Student: Which surface of the target does this nanobody cover?

Tutor: It covers a helical face, the neighbouring strands and a short stretch of loop on NADH dehydrogenase [ubiquinone] 1 alpha subcomplex subunit 2.

Student: The target sequence is: MAGIRALGAGLKELRIHMCQKSPSSQGARDFMESFYVPLKQRNPELPILVRECSEIEPRLWARYGYGAETSVPLSNMNKESIMQKINEFASGPRMR

The starting nanobody is: QVQLVESGGGLVQAGDSLRLSCAASGRTLSTFGRGWFRQALGKEREFVAVIDGFKRKAYYTDSVKGRFTISRDNAKNTVYLQMNSLKPEDTAVYYCARRLTIGGEDYSDASEYGYWGQGTQVTVSS

In silico complex, binder last:
Amino acid sequence: MAGIRALGAGLKELRIHMCQKSPSSQGARDFMESFYVPLKQRNPELPILVRECSEIEPRLWARYGYGAETSVPLSNMNKESIMQKINEFASGPRMR
Amino acid sequence: QVQLVESGGGLVQAGDSLRLSCAASGRTLSTFGRGWFRQALGKEREFVAVIDGFKRKAYYTDSVKGRFTISRDNAKNTVYLQMNSLKPEDTAVYYCARRLTIGGEDYSDASEYGYWGQGTQVTVSS
Repeated sequence: MAGIRALGAGLKELRIHMCQKSPSSQGARDFMESFYVPLKQRNPELPILVRECSEIEPRLWARYGYGAETSVPLSNMNKESIMQKINEFASGPRMR
Repeated sequence: QVQLVESGGGLVQAGDSLRLSCAASGRTLSTFGRGWFRQALGKEREFVAVIDGFKRKAYYTDSVKGRFTISRDNAKNTVYLQMNSLKPEDTAVYYCARRLTIGGEDYSDASEYGYWGQGTQVTVSS
């Protein structure tokens, strides 16, 4: 699996927005088909919220404690790169 | 683009059964839930049932629990609503729709659905 792992307790929530049909969301759609289920299985208590919107650029948000949040565009990233970005978000911002 | 097409409606007598089908074309992302709403003449559209694409869990409005069963065949990209012990109050146009979210909490909120079908009429005579 492309880096599917337990993401650690510092990460409180992931959110993914994507478009159903745009080419820029193709990697996000591929991620949903291939990696969402195993990622959720490894992280059953972590909310991973997904929303489809028309005509949007895909984006990932990570929420940490105390309202801390970061985000990154996912436009034109393939599914493996999206999983890598999620793993990077799980490591930061600094959670101690 | 996602298109949903309902079929299987008709005129039946109270106590009869019907099975509705909701076939999807285009890329549907099977991880999103798909469900049914209905609208009786002169009333607001109301939630009937939804099946989750991932967990295979189903949710039903109270008035149909025990009588209706929703199921999903991902190979055929089709969701079914088996309606048993039909009553005149089940008379409505039945609409299929796909959820726009995963992880949302309100399965009955129509604003959380998209790609609505054209509807299929179910009429249950007494």

How are its mutations judged?

Tutor: Every structure and effect on binding is computed rather than measured, reflecting a structure prediction model's assessment of the interface. Each candidate is compared with the parent sequence, the best so far, and replaces it only if predicted binding improves. Numbering is sequential along each chain.

Student: What about arginine 27 to histidine and leucine 29 to aspartate in CDR1, with phenylalanine 54 to arginine in CDR2?

Tutor: Predicted binding is reduced. Salt bridges to target Asp30 and Glu33 give way to a hydrogen bond with Glu33, and both newly charged residues lose their hydrophobic predecessors' packing.

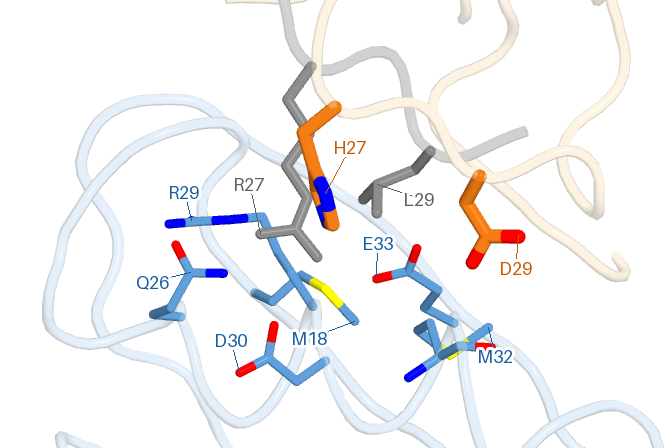
Arginine 27 to histidine and leucine 29 to aspartate (old gray, new orange), with target Asp30 and Glu33 (blue). Each close-up shows one of several predicted models, with close polar atoms joined by dashes; the text goes by what most predictions agree on, which may be fewer bonds.

Student: And arginine 27 to tyrosine, with leucine 100 to threonine and isoleucine 102 to leucine in CDR3?

Tutor: These reduce predicted binding. CDR3 keeps its backbone hydrogen bonds to target Val50 and Glu52, so the lost Arg27 salt bridges may be responsible.

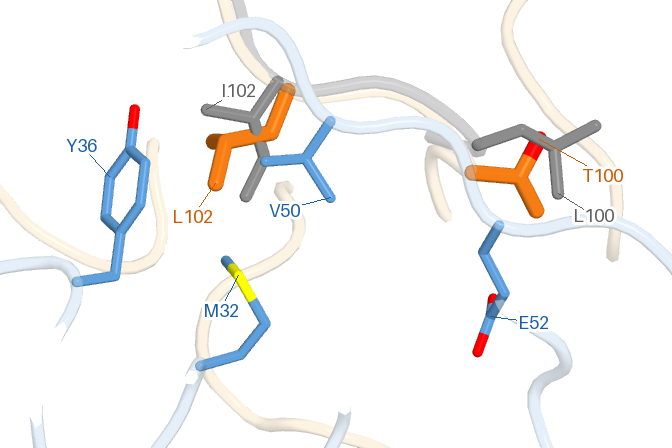
Isoleucine 102 to leucine and leucine 100 to threonine, with target Val50 and Glu52.

Student: Leucine 29 to glutamate and leucine 100 to phenylalanine?

Tutor: Predicted binding is reduced. Binder Phe100 rests against target Arg51, but position 29 trades packing for a probably repulsive approach to target Glu52.

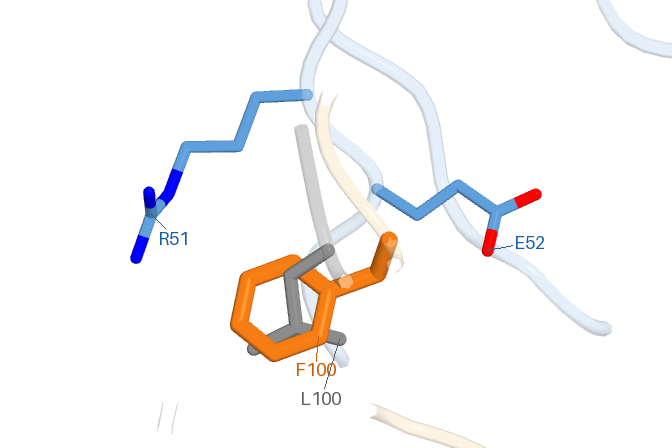
Leucine 100 to phenylalanine, with target Arg51 and Glu52.

Student: How about leucine 100 to arginine and threonine 101 to valine?

Tutor: Predicted binding is improved, and both enter the parent sequence. Binder Arg100 adds a hydrogen bond to the target's Glu52 backbone, despite nearing positively charged target Arg51, which position 101 still touches. Neither mutation can be credited alone.

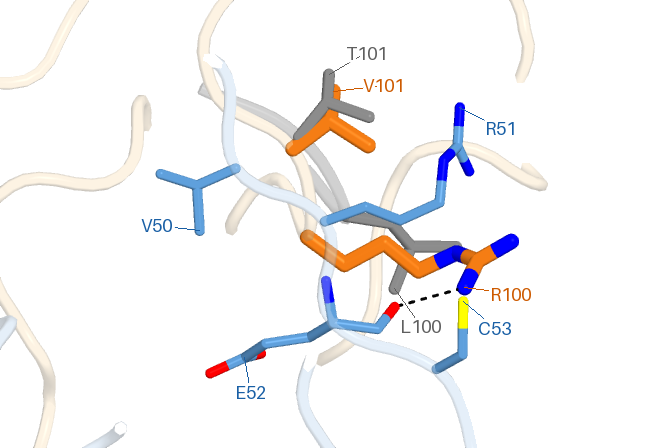
Leucine 100 to arginine and threonine 101 to valine, with target Arg51 and Glu52.

Student: Within CDR3, isoleucine 102 to leucine, glutamate 105 to lysine and glutamate 112 to methionine?

Tutor: This candidate has reduced predicted binding. Position 112 loses its salt bridge to target Arg51, while 102 keeps its contacts and 105 still has no stable partner.

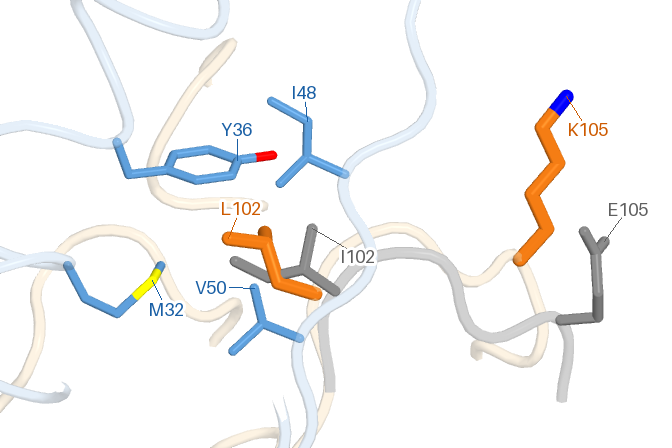
Isoleucine 102 to leucine and glutamate 105 to lysine, with target Tyr36 and Val50.

Student: What if glutamate 112 to methionine accompanies arginine 34 to methionine in CDR1?

Tutor: Predicted binding is essentially unchanged, so neither is kept. Position 34 has no lasting contact either way. The bridge to target Arg51 disappears again, suggesting it is dispensable.

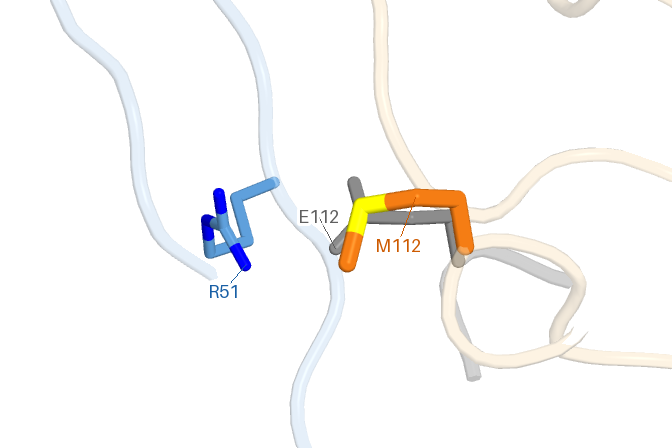
Glutamate 112 to methionine, with target Arg51.

Student: Arginine 56 to aspartate in CDR2, plus isoleucine 102 to tryptophan?

Tutor: Predicted binding is greatly reduced, and the nanobody cannot be placed reliably. Tryptophan may be too bulky where isoleucine meets target Tyr36 and Val50.

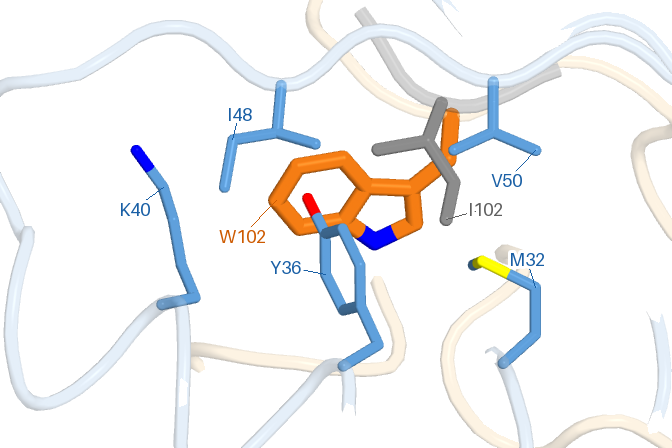
Isoleucine 102 to tryptophan, with target Tyr36 and Val50.

Student: Phenylalanine 32 to histidine in CDR1, with valine 101 to isoleucine?

Tutor: The pair sharply reduces predicted binding, leaving no trustworthy arrangement. Polar histidine may poorly replace a ring that lies against hydrophobic target Met18, Met32 and Val50.

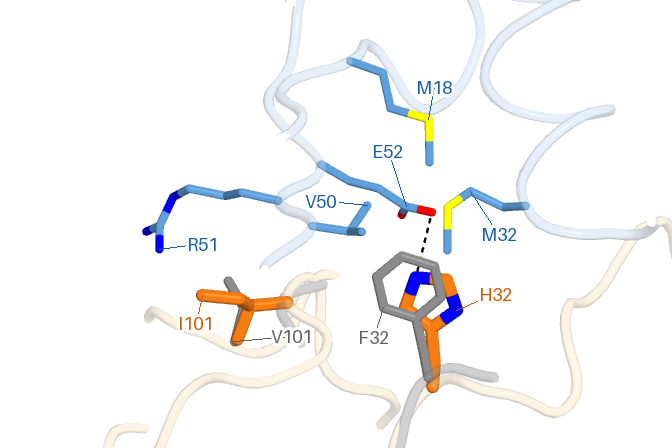
Phenylalanine 32 to histidine and valine 101 to isoleucine, with target Met18, Val50 and Arg51.

Student: What comes of alanine 58 to threonine in CDR2 and arginine 100 to aspartate?

Tutor: Predicted binding is greatly reduced. Position 58 stays out of steady contact. Binder Asp100 retains backbone pairing with target Glu52 but loses the extra hydrogen bond, and neighbouring acids may repel.

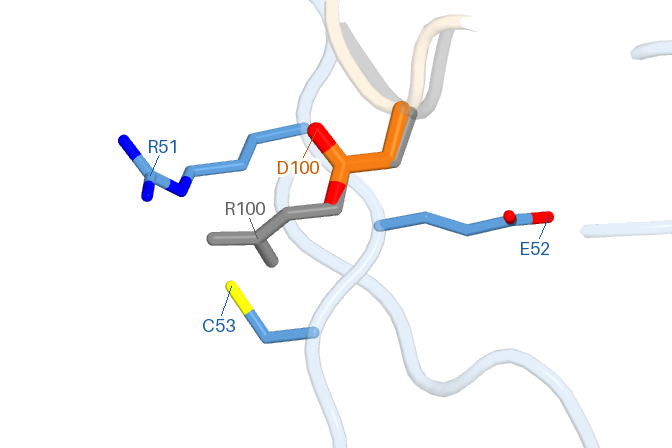
Arginine 100 to aspartate, with target Arg51 and Glu52.

Student: Leucine 29 to isoleucine and threonine 31 to valine in CDR1, with phenylalanine 54 to tyrosine?

Tutor: Together they improve predicted binding and join the parent sequence. Position 29 still meets target Arg29 and Met32, 31 meets target Tyr36, and 54 meets target Val37 and Lys40. No new contact explains the gain.

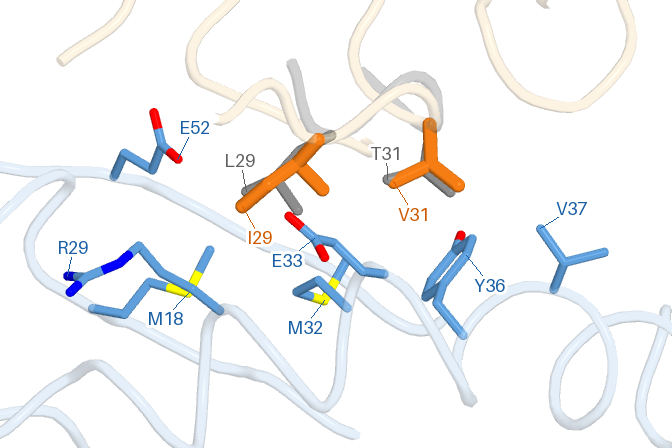
Leucine 29 to isoleucine and threonine 31 to valine, with target Arg29, Met32 and Tyr36.

Student: Arginine 27 to tyrosine and arginine 100 to asparagine?

Tutor: Predicted binding is reduced. Binder Asn100 preserves the backbone pairing. Neutral tyrosine hydrogen-bonds to target Asp30 but cannot reproduce arginine's salt bridges.

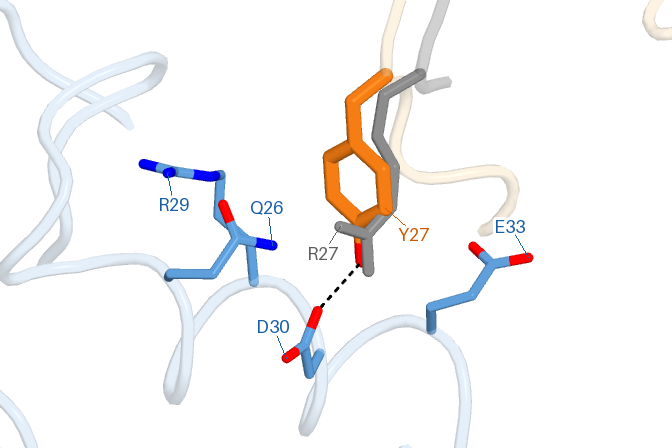
Arginine 27 to tyrosine, with target Arg29, Asp30 and Glu33.

Student: How do phenylalanine 32 to tryptophan, tyrosine 54 to tryptophan and valine 101 to tyrosine fare?

Tutor: They reduce predicted binding. The larger side chains keep most contacts, but binder Trp32 loses target Met18, perhaps through a poorer fit.

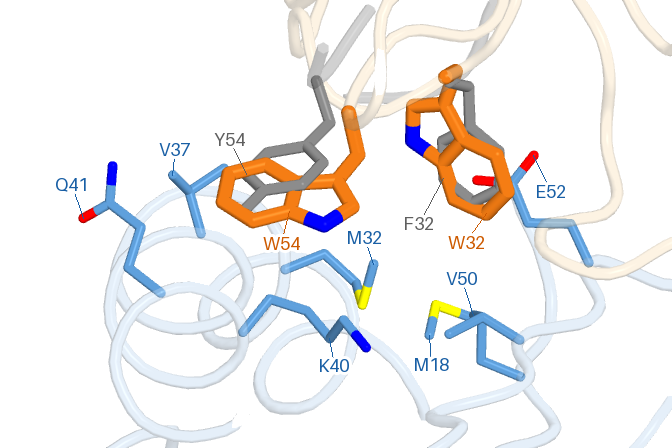
Tyrosine 54 and phenylalanine 32 each to tryptophan, with target Met18, Val37 and Lys40.

Student: Arginine 27 to tyrosine with isoleucine 29 to phenylalanine?

Tutor: Predicted binding is reduced. Position 27 gives up its salt bridges, and phenylalanine fails to maintain isoleucine's packing against target Arg29 and Met32.

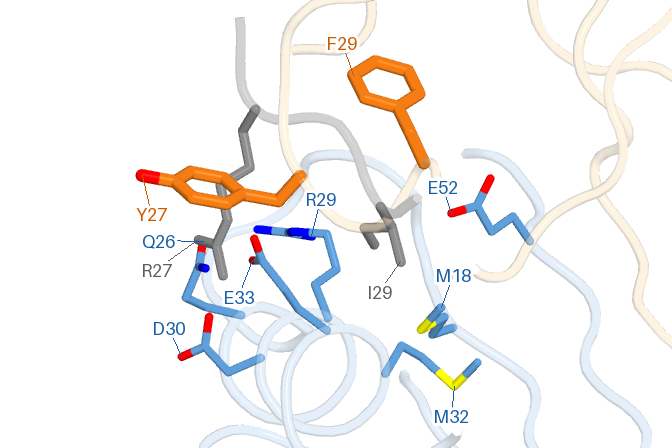
Isoleucine 29 to phenylalanine and arginine 27 to tyrosine, with target Arg29, Met32 and Glu33.

Student: And arginine 27 to lysine, valine 101 to tryptophan and isoleucine 102 to methionine?

Tutor: Here predicted binding is greatly reduced. Although positive, lysine forms neither salt bridge and only grazes target Gln26. Methionine keeps the backbone bond to target Val50 but loses the packing there.

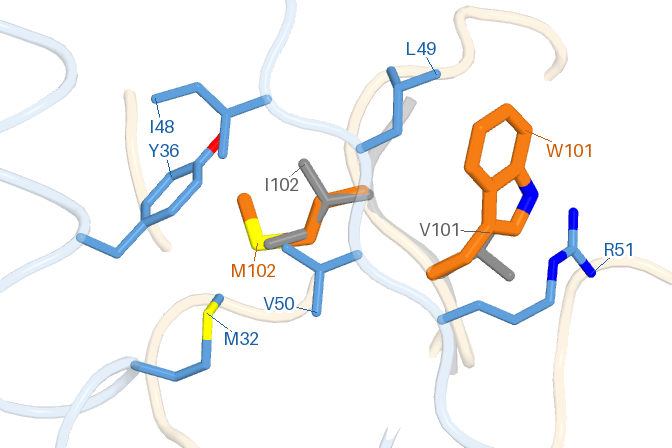
Isoleucine 102 to methionine and valine 101 to tryptophan, with target Tyr36, Val50 and Arg51.

Student: In CDR3, arginine 98 to valine and glycine 103 to aspartate?

Tutor: These greatly reduce predicted binding. Valine cannot form the salt bridge to target Glu52, and aspartate finds no stable partner. CDR1 also loses helix contacts, suggesting a wider shift.

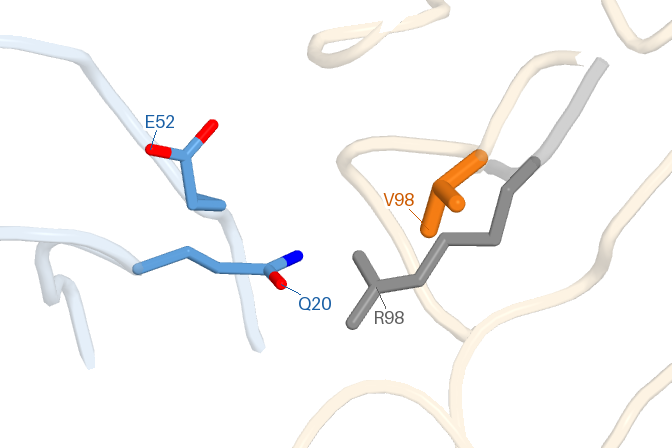
Arginine 98 to valine, with target Gln20 and Glu52.

Student: Phenylalanine 32 to methionine and arginine 98 to isoleucine?

Tutor: Predicted binding is reduced. Neither replacement holds a contact, so the ring's packing against target Met18 and Val50 vanishes along with the bridge to target Glu52.

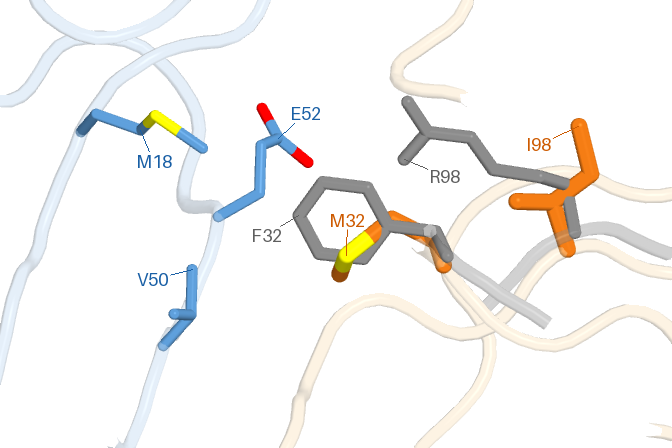
Phenylalanine 32 to methionine and arginine 98 to isoleucine, with target Met18, Val50 and Glu52.

Student: What about arginine 56 to glycine, with glycine 104 to serine in CDR3?

Tutor: Predicted binding is improved, and both are carried forward. Neither position steadily touches the target before or after, so contacts do not explain it.

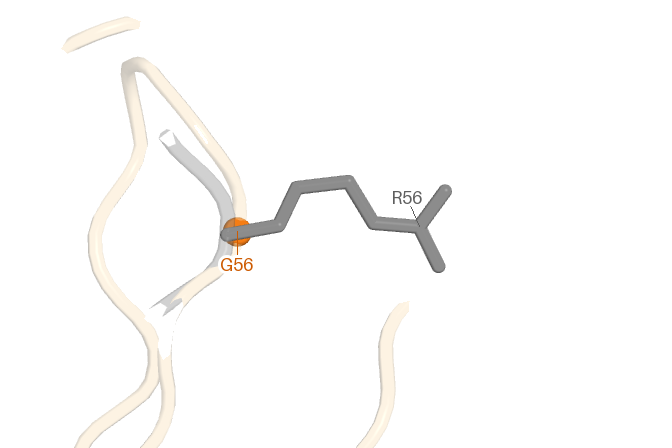
Arginine 56 to glycine, with no target residue near enough to draw.

Student: Arginine 27 to lysine, with tyrosine 115 to asparagine in CDR3?

Tutor: Predicted binding is reduced. Lysine again misses target Asp30 and Glu33, and the smaller asparagine loses tyrosine's contact with target Gln20.

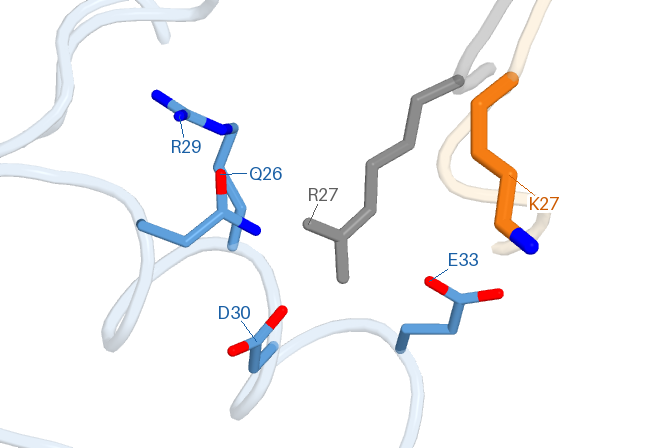
Arginine 27 to lysine, with target Asp30 and Glu33.

Student: Which design is best overall?

Tutor: The nanobody carrying Ile29, Val31, Tyr54, Gly56, Arg100, Val101 and Ser104 has greatly improved predicted binding over the start, with a confidently modelled interface.

Its sequence is: QVQLVESGGGLVQAGDSLRLSCAASGRTISVFGRGWFRQALGKEREFVAVIDGYKGKAYYTDSVKGRFTISRDNAKNTVYLQMNSLKPEDTAVYYCARRRVIGSEDYSDASEYGYWGQGTQVTVSS

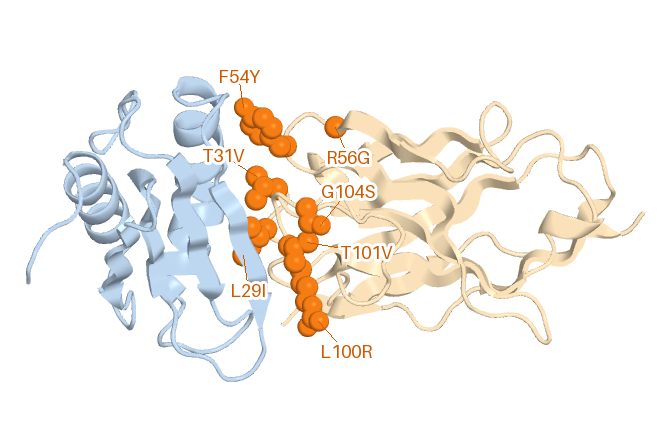
The final complex, with the target pale blue, the binder pale orange and mutated side chains as orange spheres.

Student: What does this target want from a binder?

Tutor: The predictions favor arginines facing its acids: binder Arg27 at target Asp30 and Glu33, and binder Arg98 at target Glu52. They also favor backbone pairing from binder Arg100 and Ile102 to the target strand.

For packing, they favor branched hydrophobic side chains at binder positions 29, 31, 101 and 102, phenylalanine at 32, and tyrosines at 54 and 115. They argue against acids at 29 or 100, lysine or neutral residues at 27, and large rings at 29, 101 or 102. Because the mutations come in groups, each preference remains an inference.